Scientist: The target is a DUF6923 domain-containing protein from Colletotrichum.

Target sequence: MGYNAREEYLYAVSQDSDDYKVIRILANGSTTDVAAIKKLTTGLFNSGDVDESGQYWISTGGTDWYQYNLNPGTAGYGTLVSNGTLSGTGGYTIGDWTVVPGAGGGDLWSLGVKGQSAFLLRWNKVTKVFTVVRELGNLTGATGTTVPFWGASYATSDGFLFAFENGSGQVWRISVAGTVANLRMSDAPPSNQNDGARCLDSGAV

Starting nanobody, numbered sequentially along the chain: QVQLQESGGGLVQPGGSLRLSCAASGSISLFIKTGWYRQPPGKQREWVATIYANGSTDYADSVKGRFAISRDNAKNTVYLQMNDLKPEDTAVYYCNAIYGRYQSWGQGTQVTVSS

Computed backbone of the complex, before any changes:
Amino acid sequence: MGYNAREEYLYAVSQDSDDYKVIRILANGSTTDVAAIKKLTTGLFNSGDVDESGQYWISTGGTDWYQYNLNPGTAGYGTLVSNGTLSGTGGYTIGDWTVVPGAGGGDLWSLGVKGQSAFLLRWNKVTKVFTVVRELGNLTGATGTTVPFWGASYATSDGFLFAFENGSGQVWRISVAGTVANLRMSDAPPSNQNDGARCLDSGAV
Amino acid sequence: QVQLQESGGGLVQPGGSLRLSCAASGSISLFIKTGWYRQPPGKQREWVATIYANGSTDYADSVKGRFAISRDNAKNTVYLQMNDLKPEDTAVYYCNAIYGRYQSWGQGTQVTVSS
Repeated sequence: MGYNAREEYLYAVSQDSDDYKVIRILANGSTTDVAAIKKLTTGLFNSGDVDESGQYWISTGGTDWYQYNLNPGTAGYGTLVSNGTLSGTGGYTIGDWTVVPGAGGGDLWSLGVKGQSAFLLRWNKVTKVFTVVRELGNLTGATGTTVPFWGASYATSDGFLFAFENGSGQVWRISVAGTVANLRMSDAPPSNQNDGARCLDSGAV
Repeated sequence: QVQLQESGGGLVQPGGSLRLSCAASGSISLFIKTGWYRQPPGKQREWVATIYANGSTDYADSVKGRFAISRDNAKNTVYLQMNDLKPEDTAVYYCNAIYGRYQSWGQGTQVTVSS
């Protein structure tokens, strides 16, 4: 899900049955269809954000990706610009990706997981590959058989990524430049509440 | 929530083979990825192998070339073929699936490689 600041609308992927589409969400909660999606592979979408150029980047865990033009008033509004497929993500589990304004040239940032450790990942929009920027360690304090899943994220214009871990309900602030210590915020709502906000939660806090 | 059930674990001599199965209660065509993890005695759970929705695969360095992950969408089952097993492969093996923003785990199957 992504918020297009250029027009102040929310965008999401509707995944009803096999009828996938990009939708625009109005203030009254109603939706308008923007584009039908012809998926390259199976699997549900879990990642999405709108960049500062009005491009909507969505993916299935970072392996299949799609770029839609959401610049209103252009001839290409609502059209697929490009898509592609990667040969995996290196074993990292990715639950969302997010544009951090002014950081990484508008690339997409994620907290990925391998084992119990969190990793700051950056997806290069030109080469279409992930780079491991930094290992962040076992942020949530997971023990035993617990493997974290960072299922939602958002960013602020001052270079921070805020990530929500579904199992623990923890929210962490991560400096993408690494100049400030990682900070656990307050406890977040349970993961099922966050799931219900998937279409509407792209601009929260 | 999709339920996962592992099977195929057991006792095997070094150099032997086992095939693990992970049966899902729902359609695995909705999964973004399915993976195998293992927890050796006294250690944290570690990643072993992944198969993605597009069919590509990734392996931990310690098992690359010896283990193969595959799937059968018609049977809603993911497999881990383990060859040339070593004592350090002894662990409880867990199946994992990611679908949308959700994660499911199986209850595990014991693999013991005894010298």

Colleague: All structures and outcomes here are computed predictions, with no experimental check.

Scientist: Does L30R make this binder stickier to the target?

Colleague: Yes, it is predicted to be stickier. In CDR1, Leu30 rests against target Leu44, and their backbones share a hydrogen bond. Arg30 keeps both contacts, adding a salt bridge to target Asp18 and a hydrogen bond to the Gln15 backbone. Its longer reach probably helps, although binder Lys33 loses a bond to the target's Tyr92 backbone. This becomes the template.

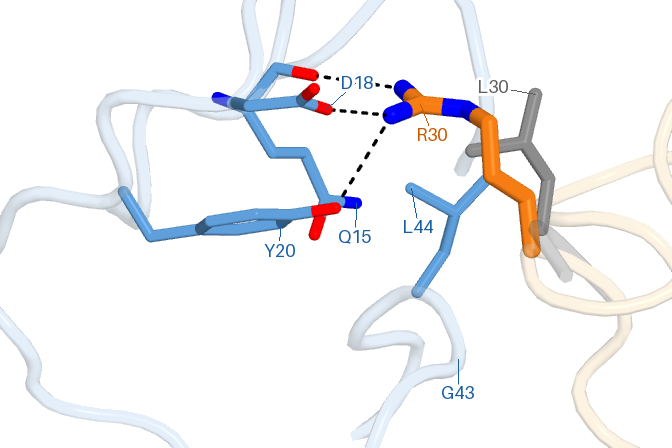
L30R near target Gln15, Asp18 and Leu44, with the old side chain gray, the new one orange and target residues blue. Throughout, dashed lines are the polar contacts of just the one model drawn; the description keeps to bonds found in a majority of the models.

Scientist: Is Y52E+S56G+Y99F a neutral change as far as binding goes?

Colleague: No, it is predicted to be detrimental. In CDR2, Glu52 still lies against target Thr63 and Gly88 but lacks the tyrosine's hydrogen bonds to Thr89 and Gly91. Gly56 gives up serine's packing on target Ser87 and its bond to Gly88. In CDR3, Phe99 sits closer against target Leu44. A looser CDR2 may outweigh that gain, but the edits cannot be separated. The template stays.

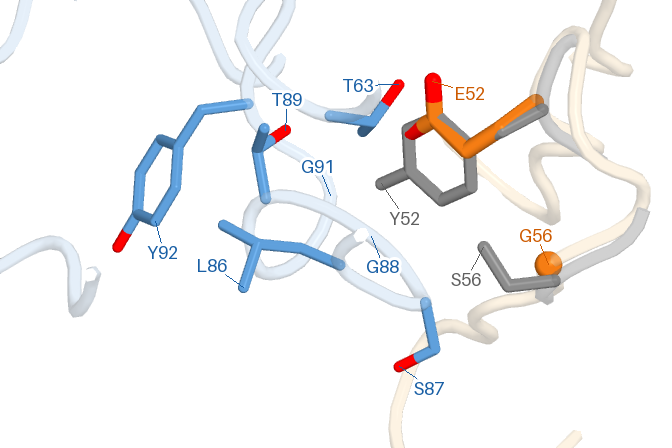
Y52E and S56G beside target Thr63, Ser87, Gly88, Thr89 and Gly91.

Scientist: If you tried Y52H alone, what would you anticipate?

Colleague: Essentially no change in predicted binding. His52 also loses the tyrosine's hydrogen bonds, yet its ring still covers target Thr63, Gly88 and Thr89. That suggests packing here matters more than those bonds. The template keeps Tyr52.

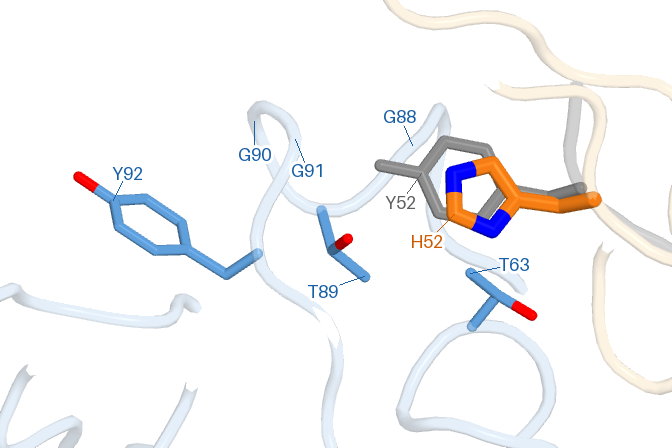
Y52H beside target Thr63, Gly88, Thr89 and Gly91.

Scientist: How would N54T+I98Y change the interaction?

Colleague: It would weaken it greatly, according to the model. In CDR2, Asn54 touches target Thr41 and Thr85 and hydrogen-bonds to Asp64 and the Leu86 backbone. In CDR3, Ile98 sits against target Thr93 and Phe149. The variant has no reliable placement, so its contacts are unknown. Threonine may be too short, or tyrosine too bulky. Neither is kept.

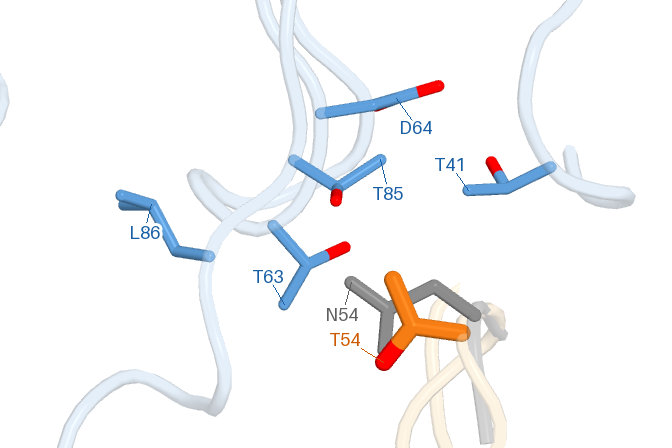
N54T near target Thr41, Asp64, Thr85 and Leu86.

Scientist: Is N54D tolerated without loss of affinity?

Colleague: No, predicted affinity falls sharply, and again the binder finds no dependable position. Aspartate has nearly asparagine's shape but replaces a hydrogen-bond donor with a negative charge. That plausibly suits neither target Asp64 nor the backbone carbonyl of Leu86. Asn54 stays.

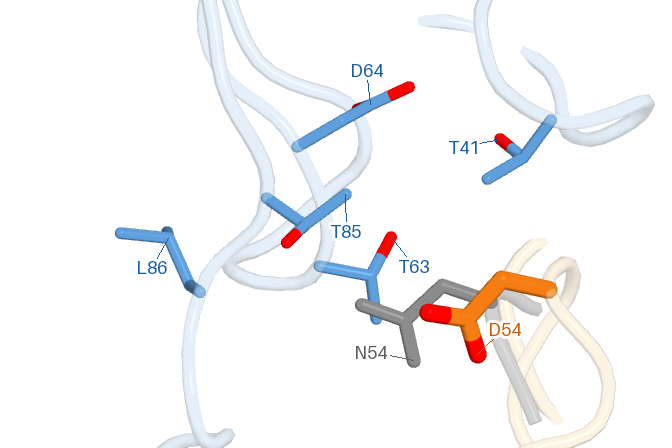
N54D near target Thr41, Asp64 and Leu86.

Scientist: Would K33E+A53G+Y99M make the binder stickier?

Colleague: Yes, the prediction is stickier. In CDR1, Glu33 touches and hydrogen-bonds to target Thr93 as lysine does, despite the opposite charge. Ala53 only grazes the target, whereas Gly53 in CDR2 bonds to Thr42 through its backbone, perhaps because losing the methyl lets it approach. Met99, like the tyrosine, just brushes target Leu44. Elsewhere, binder Gly100 and Arg101 gain bonds to target Asn46 and Gly151. No single edit can claim the credit, and all three enter the template.

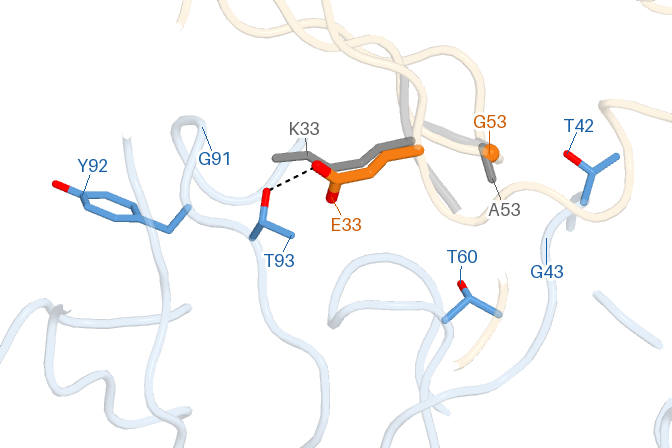
K33E and A53G near target Thr42, Gly43 and Thr93.

Scientist: Is S29L+R30W+Y52W neutral for binding?

Colleague: No, it is predicted to be highly detrimental. In CDR1, Ser29 lies on target Thr42 and pairs with the Gly43 backbone. Tryptophan at binder position 30 cannot make arginine's salt bridge, and at 52 it needs more room than tyrosine. The model cannot place this variant with confidence, so crowding is only a guess. The template is unchanged.

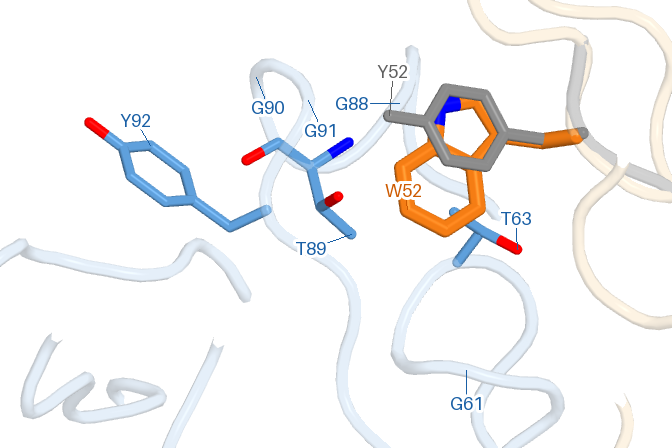
Y52W, with the variant laid onto the template's pose, near target Thr63, Gly88, Thr89 and Gly91.

Scientist: What would you anticipate from R30F+N54G?

Colleague: A steep decline in predicted binding. Phe30 still leans on target Leu44 but loses the backbone bond to it, along with arginine's links to Gln15 and Asp18. Gly54 hardly reaches target Thr41 and no longer bonds to Leu86. CDR1 and CDR2 each lose polar contacts, and either loss could be responsible. Both edits are dropped.

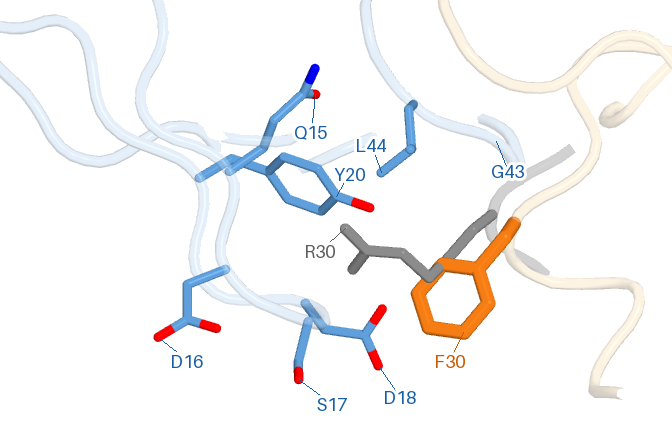
R30F near target Gln15, Asp18 and Leu44.

Scientist: How would Y52W+N54D+S56D affect the interaction?

Colleague: It is expected to weaken it severely, and no credible pose emerges. These CDR2 positions normally follow the target's loop from Leu86 to Gly91, bonding largely to its backbone. Added bulk and negative charge may suit that surface poorly. Since N54D alone is very damaging in the earlier template, this says little about the other two edits. None carries forward.

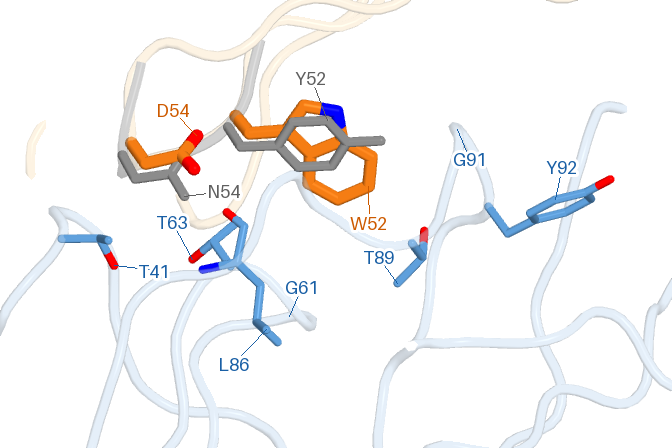
Y52W and N54D near target Thr41, Thr63, Leu86 and Thr89.

Scientist: Is E33S+Y52T tolerated without loss of affinity?

Colleague: No, much of the predicted affinity is lost. Ser33 keeps glutamate's contacts with target Thr93. Thr52, however, touches only target Gly91, leaving Thr63 and Gly88 and dropping the tyrosine's hydrogen bonds. The binder shifts, and its CDR1 loses bonds to target Gly43 and Gln15. I suspect the missing ring, although the edits come together. The template stands.

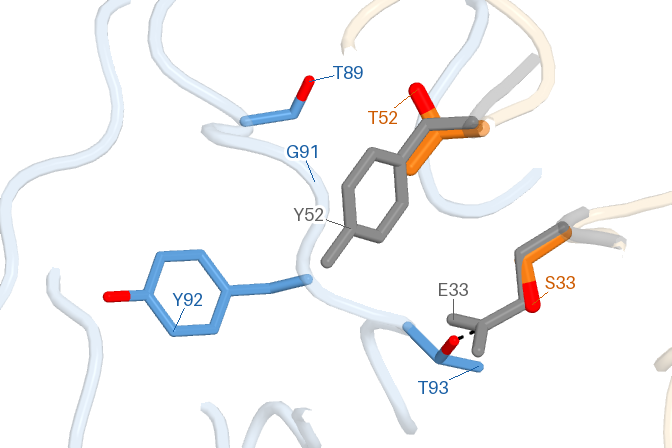
Y52T and E33S near target Thr89, Gly91 and Thr93, with the old binder laid onto the new pose.

Scientist: Does S29L by itself make the binder stickier?

Colleague: No, it is modelled as far less sticky. Leu29 makes no lasting contact, giving up serine's hold on target Thr42 and Gly43. Binder Phe31 meets Thr42 instead, and Arg30 loses its bonds to target Gln15, Asp18 and Leu44. In this template, the larger side chain seems to unseat CDR1, so Ser29 stays.

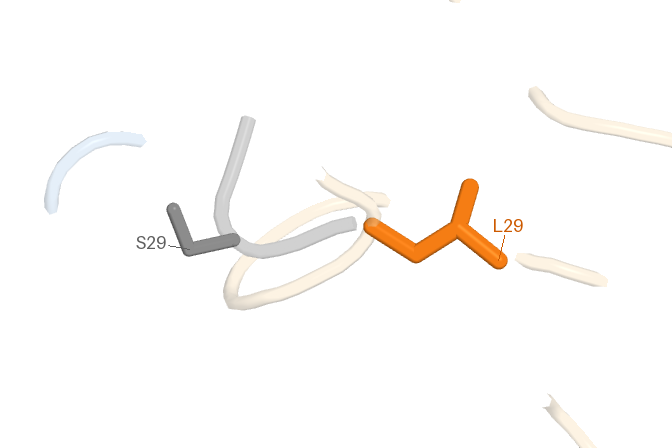
S29L, with the old binder laid onto the new pose and no target residue near enough to draw.

Scientist: Is S29R+Y52F+G100L a neutral change?

Colleague: No, the prediction is detrimental. Arg29 preserves serine's contacts with target Thr42 and Gly43. Phe52 keeps the ring packing but, without a hydroxyl, loses the bonds to target Thr89 and Gly91. In CDR3, Leu100 presses against target Asn46 in place of glycine's backbone bond, and binder Arg101 lets go of target Gly151. Since histidine at 52 sheds the same bonds at no clear cost, the CDR3 disturbance is a plausible but unproven cause. The template remains.

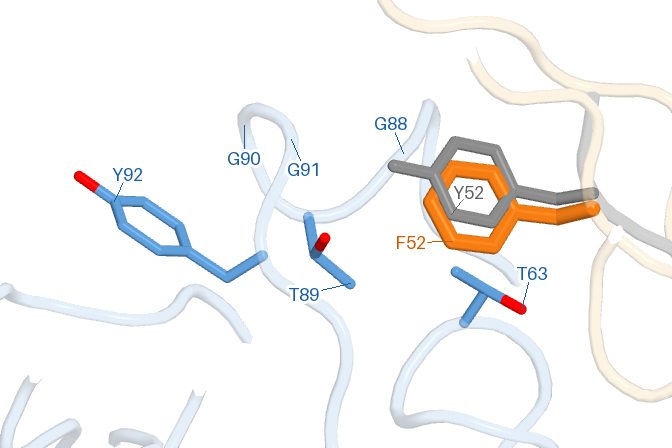
Y52F beside target Thr63, Gly88, Thr89 and Gly91.

Scientist: If you tried S29L+I32T, what outcome would you anticipate?

Colleague: An improvement in predicted binding. In CDR1, Ile32 only packs against target Leu44 and Asn46, while Thr32 hydrogen-bonds to the Leu44 backbone and nestles against Thr60. Leu29 now holds serine's contacts with target Thr42 and Gly43. Because S29L alone does so poorly in the same template, I32T makes the difference, perhaps by anchoring the loop with its hydroxyl. Whether leucine adds anything is unknown. Both edits join the template.

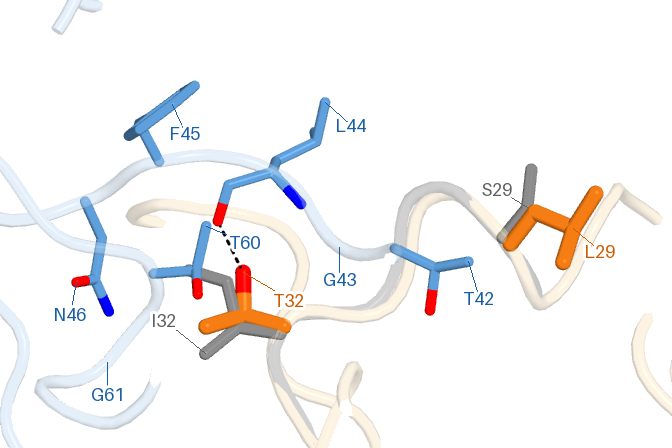
I32T and S29L near target Thr42, Gly43, Leu44 and Thr60.

Scientist: How would G53K+D58A change the interaction?

Colleague: It is predicted to weaken it drastically, leaving no trustworthy pose. In CDR2, Gly53 bonds to target Thr42, where lysine may not fit. Asp58 hydrogen-bonds to the target backbone at Thr89, Gly90 and Gly91, which alanine's methyl cannot do. Either edit could explain the drop, and neither is kept.

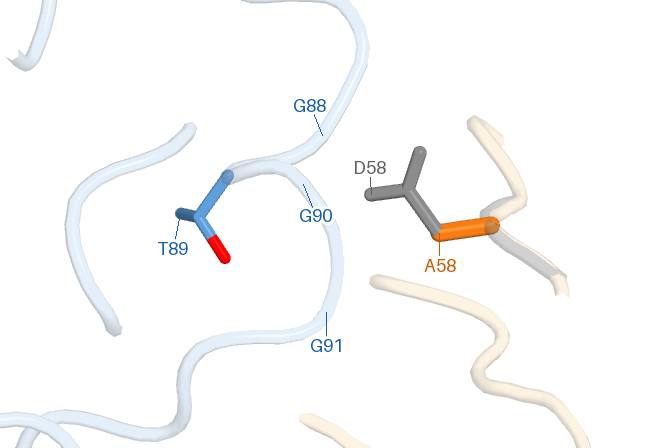
D58A, with the variant laid onto the template's pose, near target Thr89, Gly90 and Gly91.

Scientist: Is R30D tolerated without loss of affinity?

Colleague: Yes, predicted affinity is about unchanged. Asp30 loses the bond to target Gln15 but keeps the packing and backbone bond with Leu44, while binder Met99 slips off that leucine. In this template Arg30 already lacks its salt bridge to target Asp18, which may explain why reversing the charge matters so little. Arg30 stays.

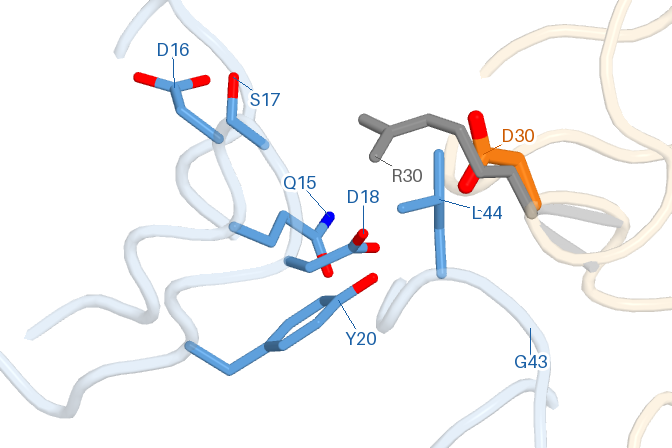
R30D near target Gln15, Asp18 and Leu44.

Scientist: Which design is best overall?

Colleague: The one carrying S29L+L30R+I32T+K33E+A53G+Y99M. It is predicted to bind far better than the start, with a confidently modelled interface.

Final sequence: QVQLQESGGGLVQPGGSLRLSCAASGSILRFTETGWYRQPPGKQREWVATIYGNGSTDYADSVKGRFAISRDNAKNTVYLQMNDLKPEDTAVYYCNAIMGRYQSWGQGTQVTVSS

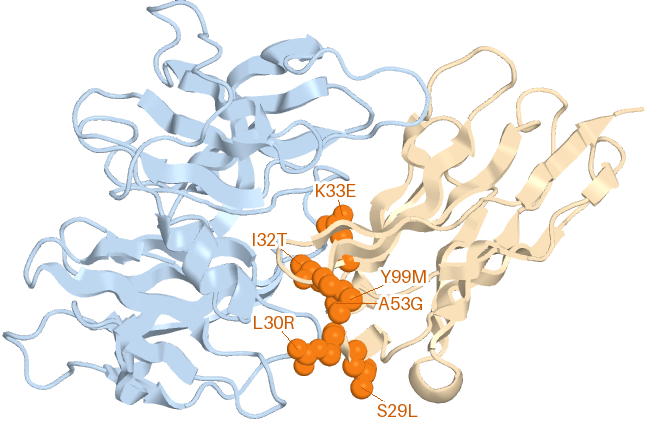
The final complex, with the target pale blue, the binder pale orange and the side chains that differ from the start as orange spheres.

Scientist: What does this target want from a binder?

Colleague: The predictions favor hydrogen bonds to the exposed backbone of its loops. CDR1 should follow target Thr42 to Leu44, with binder positions 29 and 30 pairing backbone to backbone, and Thr32 adding a bond. Arginine suits position 30, though its charge appears dispensable in the final design. Position 33 reaches target Thr93 with polar side chains of either charge.

Along target Leu86 to Gly91, they favor a modest ring at binder position 52, tyrosine or histidine, supported by Asn54, Ser56 and Asp58, with Gly53 beside target Thr42. In CDR3, Ile98 packs against target Phe149, Gly100 bonds to Asn46, and Arg101 pairs with Asp96. Framework Gln44, Arg45, Trp47 and Trp105 also make contact, but no variant probes them.

The clearest things to avoid are aspartate at binder position 54 and leucine at 29 without Thr32. Removing the ring at 52, enlarging it to tryptophan, or replacing Gly53 or Gly100 with long side chains also looks risky, though that evidence comes only from combined edits.